# Designing a minibinder for a bacterial LAGLIDADG homing endonuclease domain

The starting design is a 65-residue, three-helix minibinder modelled against the strands and loops of a bacterial protein containing a LAGLIDADG homing endonuclease domain.

Target sequence: MQINKYLSWTYYMVDDVELDPLKVGKWMLFFNFNDQRTFFDKICEDVVIKKILQQTKCSSRPNPQGQGVAIFYLHIDDKHTHKKIIKYFIENNLIKKTKAGKFYNLSFKLDDQTRAGEYGDDFKAQLKLEEIINLSTGEFLI

Starting binder sequence: QRRRYFRTMQEAAQEIDRLLFQLIEIFRANGKSADELFFFIWDYLAYFSEREQIEMLEALLAAMR

Folding the sequences together gives this model.
């Protein structure tokens, strides 16, 4: 496992990252930088140490609103890995809830948007948390 | 324009840092801090892929020269 610190990010990665640029995307967890940056750095590292994901990164600098972001990379179509990382998020209470007590409906962000319309119905271009869990109960749908 | 395909995420991240250092130098030469640069581009660094970040930073650098 490698830890690489850059001006804006700390990257946590396995030695031989194999992420296809046409399939890779990310879950993003925003946090209060001043209060939680060290905690989210540890989360990003732990996810790679446990071999849940091949690569993560965490903000080294806040935005003007004092937010940081932790980024969790995987292939959009890798259902098994989505289940593992979302289970990890739930077990560690990492997903914010709405006022009604439902899990916030996170969006998975695909890196390469240029192919979103080329494959018709066969290419998955979008993914949201509600496709993986029941947002009210946290029970897995996959 | 030749599109570059970095073999590793590490190579892409190194290129992003190289471009950021050049932009910081330009900002400082114009009496601005590095923090002003990062606040300006933070959303792009968060939401863009590494390739998109490189393209954006290259365009910004070209515009400021």
């Amino acid at each position: 496992m490698q830890i690489n610190k850059y001006l804006s990010w700390t990257y946590y990665m396995v030695d031989d990252v194999e992420l296809d640029p046409l399939k890779v995307g990310k879950w993003m967890l925003f946090f209060n930088f001043n209060d939680q940056r060290t905690f989210f750095d540890k989360i990003c590292e732990d996810v790679v140490i446990k071999k849940i994901l091949q690569q993560t990164k965490c903000s080294s600098r806040p935005n003007p609103q004092g937010q940081g972001v932790a980024i969790f990379y995987l292939h959009i179509d890798d259902k098994h890995t989505h289940k593992k990382i979302i289970k990890y998020f739930i077990e560690n209470n990492l997903i914010k809830k709405t006022k009604a007590g439902k899990f916030y409906n996170l969006s998975f962000k695909l890196d390469d948007q240029t192919r979103a319309g080329e494959y018709g119905d066969d290419f998955k271009a979008q993914l949201k948390l509600e496709e993986i869990i029941n947002l009210s109960t946290g029970e897995f749908l996959i | 324009q030749r599109r570059r395909y970095f073999r590793t995420m590490q190579e892409a991240a190194q290129e992003i840092d190289r471009l950021l250092f050049q932009l910081i130098e330009i900002f400082r030469a114009n009496g601005k801090s590095a923090d002003e640069l990062f606040f300006f581009i933070w959303d792009y660094l968060a939401y863009f892929s590494e390739r998109e970040q490189i393209e954006m930073l290259e365009a910004l650098l070209a515009a400021m020269r």

The binder's helix 1 lies along the target's Y6, L7 and Y11. Helix 2 brings aromatic side chains to the target's R61 to P64 loop and neighbouring strands, while helix 3 forms salt bridges with the target's K57 and D112.

All structures and binding effects here are computed, and none has been tested experimentally. Each design is compared with the parent, meaning the best design up to that point.

## Where the helices meet the strands and loops

Q: Rank the binder substitution W42->Y against the parent: which is predicted to bind more strongly?

A: The parent. In helix 2, W42 touches the target's F30, P62, N63, G68 and V69 and hydrogen-bonds to the backbone of R61. Tyrosine keeps only the P62 and N63 contacts, probably because one ring cannot cover the same surface as tryptophan's two.

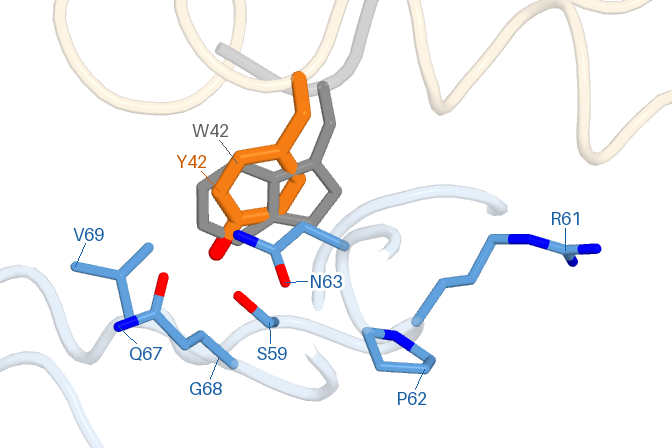
W42->Y beside the target's R61, P62, N63, G68 and V69, with the old side chain gray, the new one orange and target residues blue. Each close-up shows one of several predicted models, with close polar atoms joined by dashes; the discussion ignores those that don't recur across predictions.

Q: Consider M9->T. Does it raise, lower or preserve predicted binding?

A: It raises it, and this design becomes the parent. Both side chains sit in helix 1 against the target's Y11 and Q55, but threonine adds a hydrogen bond to Q55. Elsewhere, binder Q10 gains a hydrogen bond to target Q2, and binder Y5 leaves target P21. Threonine's mix of hydroxyl and methyl plausibly suits this partly polar spot.

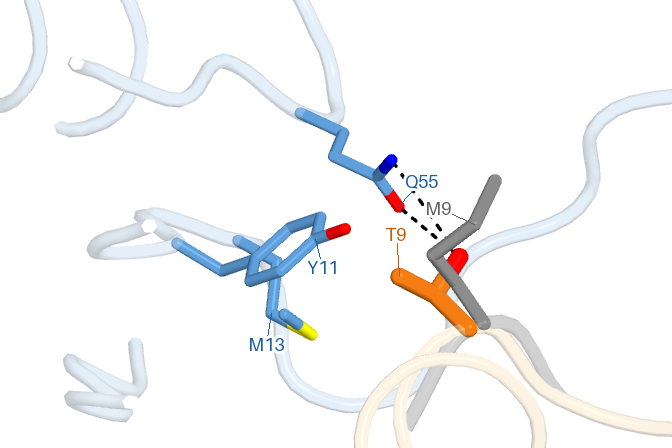
M9->T with the target's Y11, M13 and Q55.

Q: Does F38->D undermine the parent's predicted binding?

A: Yes, severely. The F38 ring in helix 2 rests against the target's L7 and R61, whereas the aspartate design has no reliable placement. A negative charge might seem a good match for arginine, but the ring's broad nonpolar surface appears to matter more.

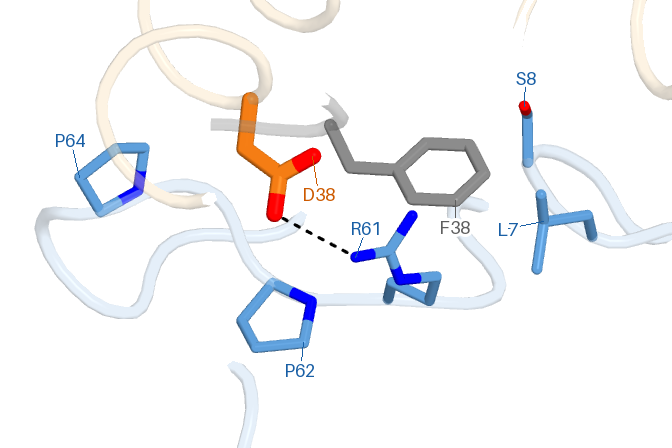
F38->D near the target's L7, R61 and P62.

Q: How does E50->R rank against the parent?

A: The parent is predicted to bind far more strongly. E50 in helix 3 hydrogen-bonds to the target's Y11 and Y73 and forms a salt bridge with K57, though it also lies near the like-charged D111. With arginine, the binding arrangement becomes uncertain. A long, positive side chain beside K57 is a likely cause.

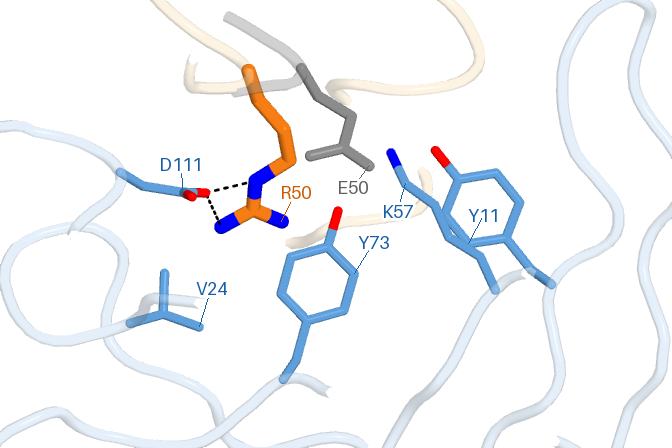
E50->R among the target's Y11, K57, Y73 and D111.

## Along helix 1

Q: What does D17->L do to predicted binding?

A: It lowers it sharply. D17 lies against the target's Y6 and L7 and accepts a hydrogen bond from the L7 backbone. Leucine cannot make that bond, and no dependable complex emerges. Despite its hydrophobic neighbours, this position seems to need a polar partner for the backbone.

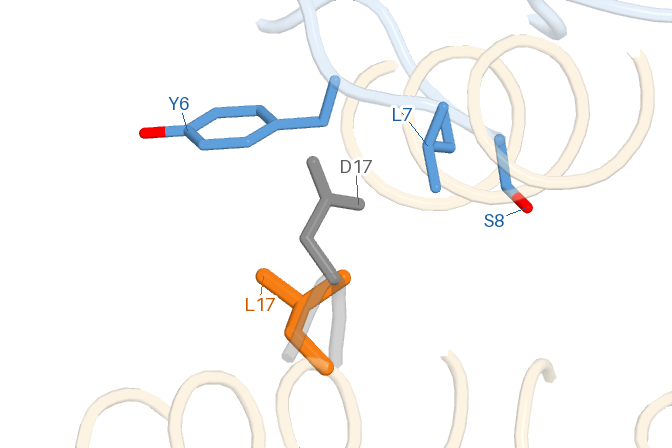
D17->L, laid onto the earlier design's pose, with the target's Y6, L7 and S8.

Q: Does A13->V compromise the parent's expected binding?

A: Yes, greatly. Valine touches the target's Y6 and Y11 just as alanine does, and binder D35 even gains a salt bridge to target R61. The contacts do not explain the drop. Possibly the space by the tyrosines is too tight for a branched side chain.

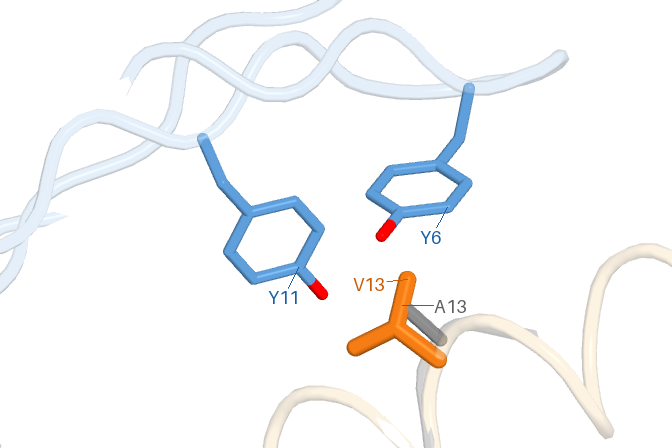
A13->V beside the target's Y6 and Y11.

Q: Which is predicted to bind more strongly, A12->M or the parent?

A: The variant, which becomes the new parent. Neither side chain at 12 makes lasting contact with the target, but binder A46 and F48 gain backbone hydrogen bonds to target K26. Methionine may act indirectly, by changing how the binder's helices settle together.

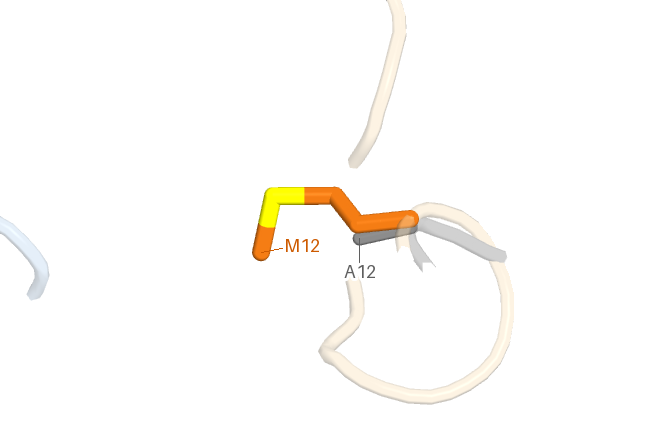
A12->M, with no target residue close enough to be drawn.

Q: Consider F21->V. Does predicted binding rise, fall or hold?

A: It roughly holds, and the parent stays. F21 leans on the target's L7, while valine only grazes it, and binder F38 loses its L7 contact too. Some packing around L7 therefore seems dispensable.

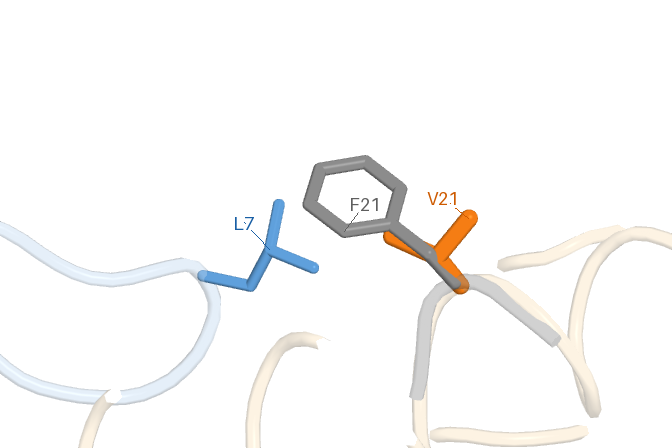
F21->V next to the target's L7.

Q: Does A13->T undermine the parent's modelled binding?

A: Yes, by a wide margin. Threonine still meets the target's Y6 and Y11, but the backbone bonds from binder A46 and F48 to target K26 disappear. Threonine and valine differ in polarity yet both branch close to the backbone, which points to crowding or poorer helix formation as the shared problem.

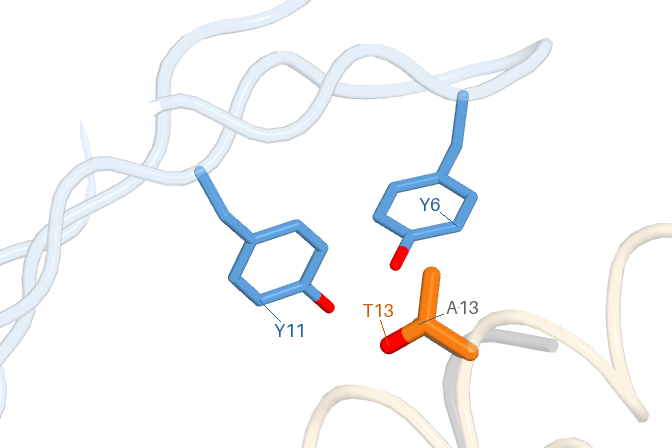
A13->T beside the target's Y6 and Y11.

## Helices 2 and 3 and the N-terminal loop

Q: Rank E50->L against the parent: which has the stronger predicted binding?

A: Neither; they look equivalent, so the parent stays. Leucine gives up glutamate's hydrogen bonds and salt bridge and only brushes the target's Y11 and K57, but it removes the like charge near D111. Binder T9 shifts from target Q55 to M13, A46 trades its bond to target K26 for contact with W9, and F48 reaches target Q113. These changes may cancel out. Position 50 tolerates a neutral residue far better than arginine.

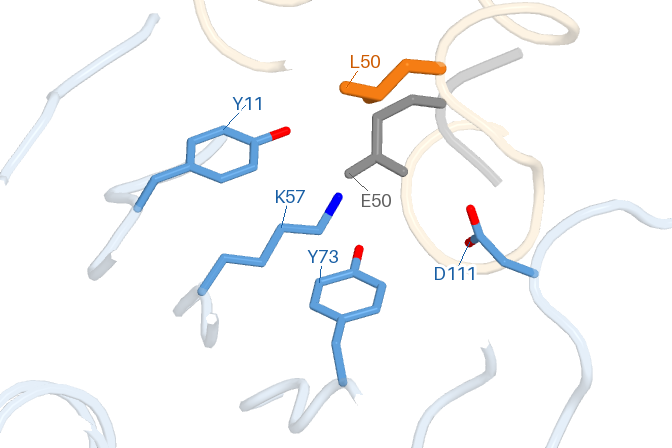
E50->L among the target's Y11, K57, Y73 and D111.

Q: Does F38->Y raise, lower or preserve expected binding?

A: It lowers it steeply. Tyrosine keeps the contact with the target's R61 but loses L7. That loss alone is an incomplete explanation, since F21->V tolerates it. Taken with aspartate, the result suggests that a polar group is unwelcome here.

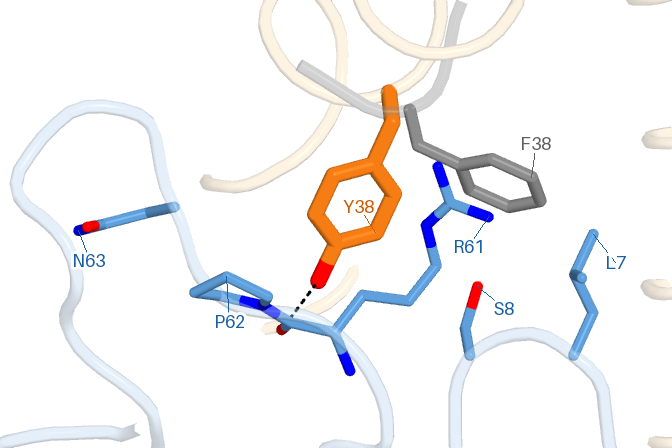
F38->Y near the target's L7, R61, P62 and N63.

Q: Does F39->L weaken the parent's predicted binding?

A: Yes. Both side chains touch the target's N63 and P64 from helix 2, so the contacts give no clear reason. A flat aromatic ring may fit against proline better than leucine does.

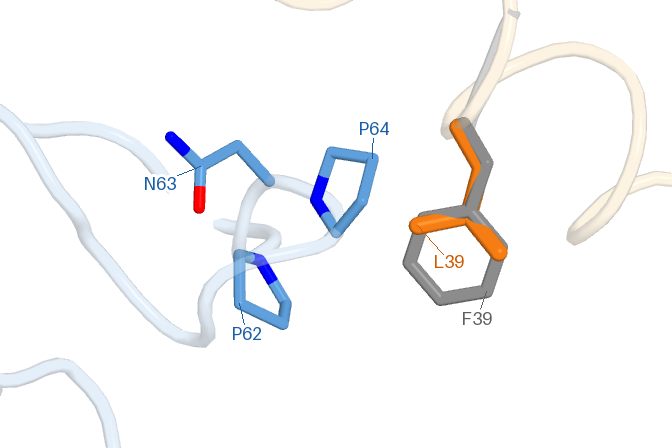
F39->L with the target's P62, N63 and P64.

Q: Between R4->M and the parent, which is predicted to be stronger?

A: They come out about level, and the parent is kept. Position 4 lies in the binder's N-terminal loop, where neither residue holds a contact with the target, so its charge probably matters little.

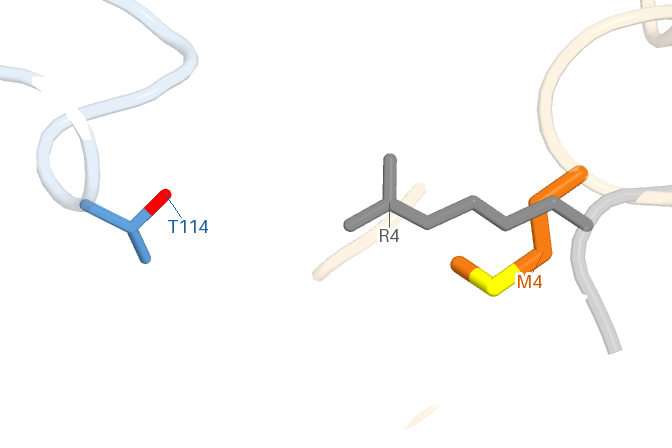
R4->M with the target's T114.

Q: Consider E52->A. What happens to modelled binding?

A: It falls. E52 in helix 3 only skims the target's K109 and D111, and alanine has no persistent contact. Binder A46 and F48 also lose their backbone bonds to target K26, so glutamate may help position the loop between helices 2 and 3.

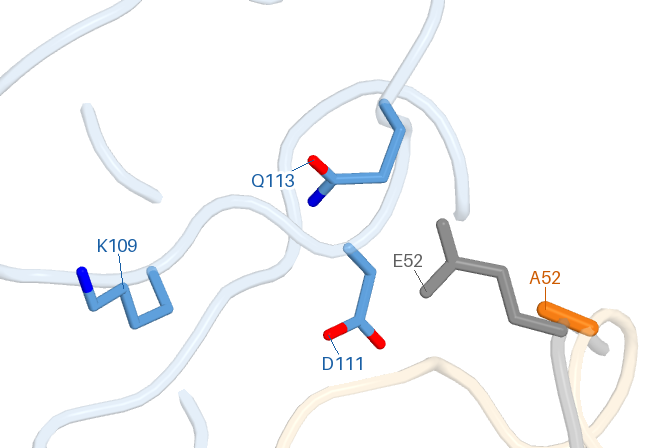
E52->A near the target's K109, D111 and Q113.

## The polar contacts of helix 1

Q: Does D17->W undermine the parent's predicted binding?

A: Yes, drastically. Aspartate fits against the target's Y6 and L7 and bonds to the L7 backbone, while the tryptophan design cannot be placed with confidence. The bulky ring cannot accept that bond and may also crowd the loop.

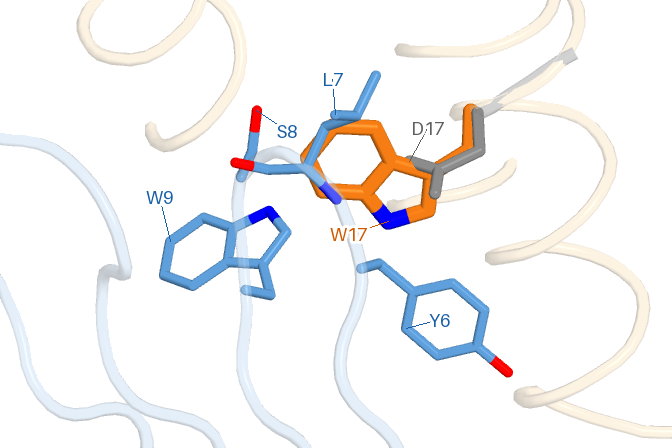
D17->W, laid onto the earlier design's pose, with the target's Y6, L7, S8 and W9.

Q: How does D17->L rank now that the parent carries M12?

A: The parent is again predicted to be far stronger. Replacing the aspartate that bonds to the target's L7 backbone once more leaves no trustworthy complex. Leucine is close to aspartate in size, so the missing hydrogen bond is a likelier cause than bulk.

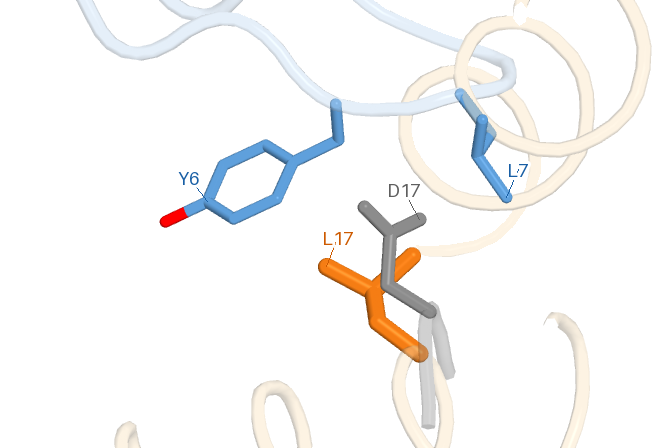
D17->L, laid onto the earlier design's pose, with the target's Y6 and L7.

Q: Does T9->N raise, lower or preserve predicted binding?

A: It lowers it markedly. Asparagine keeps both the packing and the hydrogen bond with the target's Q55 but loses Y11. Methionine and threonine each touch Y11, suggesting that nonpolar contact with this ring matters and that a bond to Q55 is not enough.

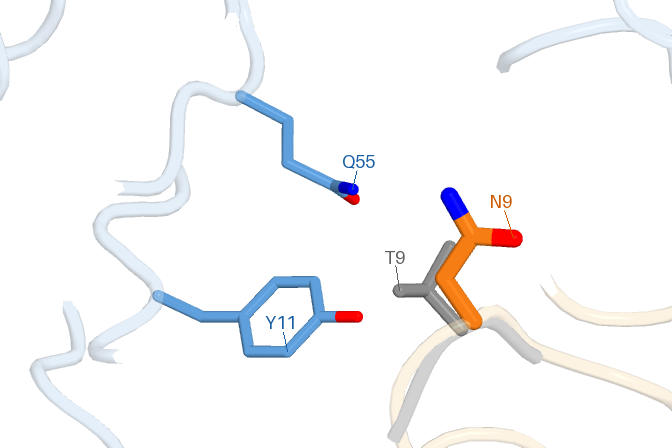
T9->N with the target's Y11 and Q55.

## Helix 2 and its adjoining loop

Q: Does F48->S undermine the parent's expected binding?

A: No, it builds on it, and this design becomes the parent. F48, in the loop before helix 3, hydrogen-bonds to the target's K26 through its backbone, whereas serine only lightly meets K26 and D111. These contacts do not account for the gain. A small polar residue may let the loop settle better against this charged surface.

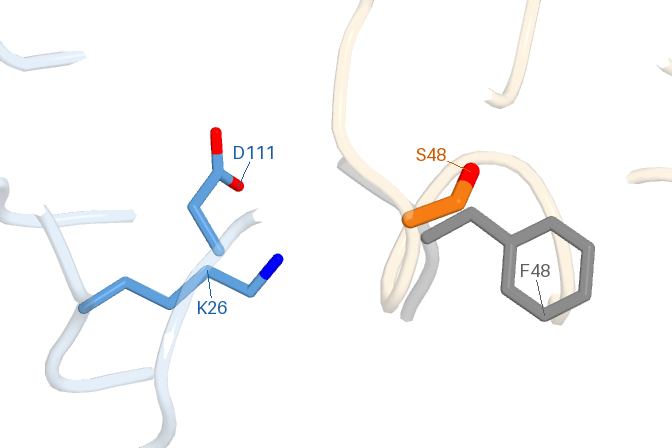
F48->S near the target's K26 and D111.

Q: Rank W42->Y against the parent carrying T9, M12 and S48: which is predicted to bind more strongly?

A: The parent, by a large margin. Tyrosine keeps the target's P62 and N63 and finds a hydrogen bond to the Q67 backbone, but loses F30, G68, V69 and the bond to R61. Binder E50 also stops packing against target Y11. One new bond apparently cannot replace tryptophan's wide coverage.

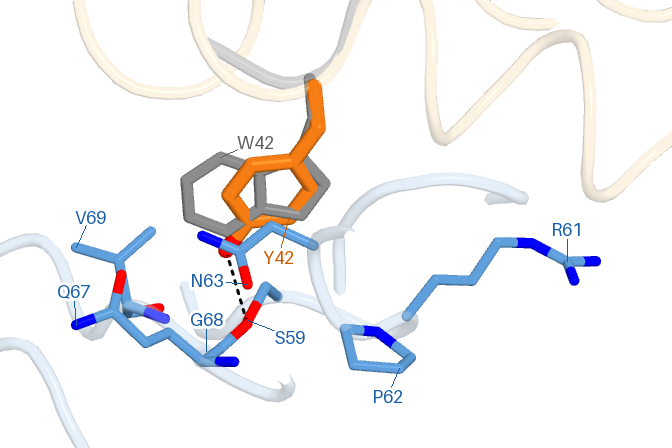
W42->Y beside the target's R61, P62, N63, Q67, G68 and V69.

## The resulting interface

The best design combines M9->T, A12->M and F48->S and is predicted to bind far better than the start, with a confidently modelled interface.

Final binder sequence: QRRRYFRTTQEMAQEIDRLLFQLIEIFRANGKSADELFFFIWDYLAYSSEREQIEMLEALLAAMR

Binder S49 now hydrogen-bonds to the target's D111 and D112, and binder E52 to the target's T114. Binder Y47 retains its backbone bond to target K26, and R51 its salt bridge with target D112.

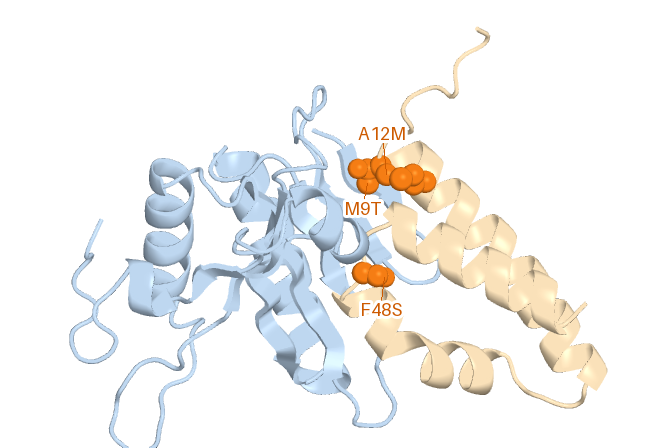
The whole final complex, with the target pale blue, the binder pale orange and the side chains that differ from the start as orange spheres.

## What this target wants from a binder

In binder helix 1, the predictions favor threonine at 9 to meet the target's Y11 and Q55, a small alanine at 13 against Y6 and Y11, and aspartate at 17 for the L7 backbone. In helix 2, they favor phenylalanine at 38 and 39 and tryptophan at 42 to cover the target's R61 to P64 loop and nearby strands. Methionine at 12, serine at 48 and glutamate at 52 help, perhaps indirectly. Binder positions 4 and 21 tolerate the substitutions tried, and 50 accepts glutamate or leucine.

The predictions argue against asparagine at 9, branched residues at 13, hydrophobic residues at 17, polar groups at 38, smaller side chains at 39 or 42, and arginine at 50 beside the target's K57.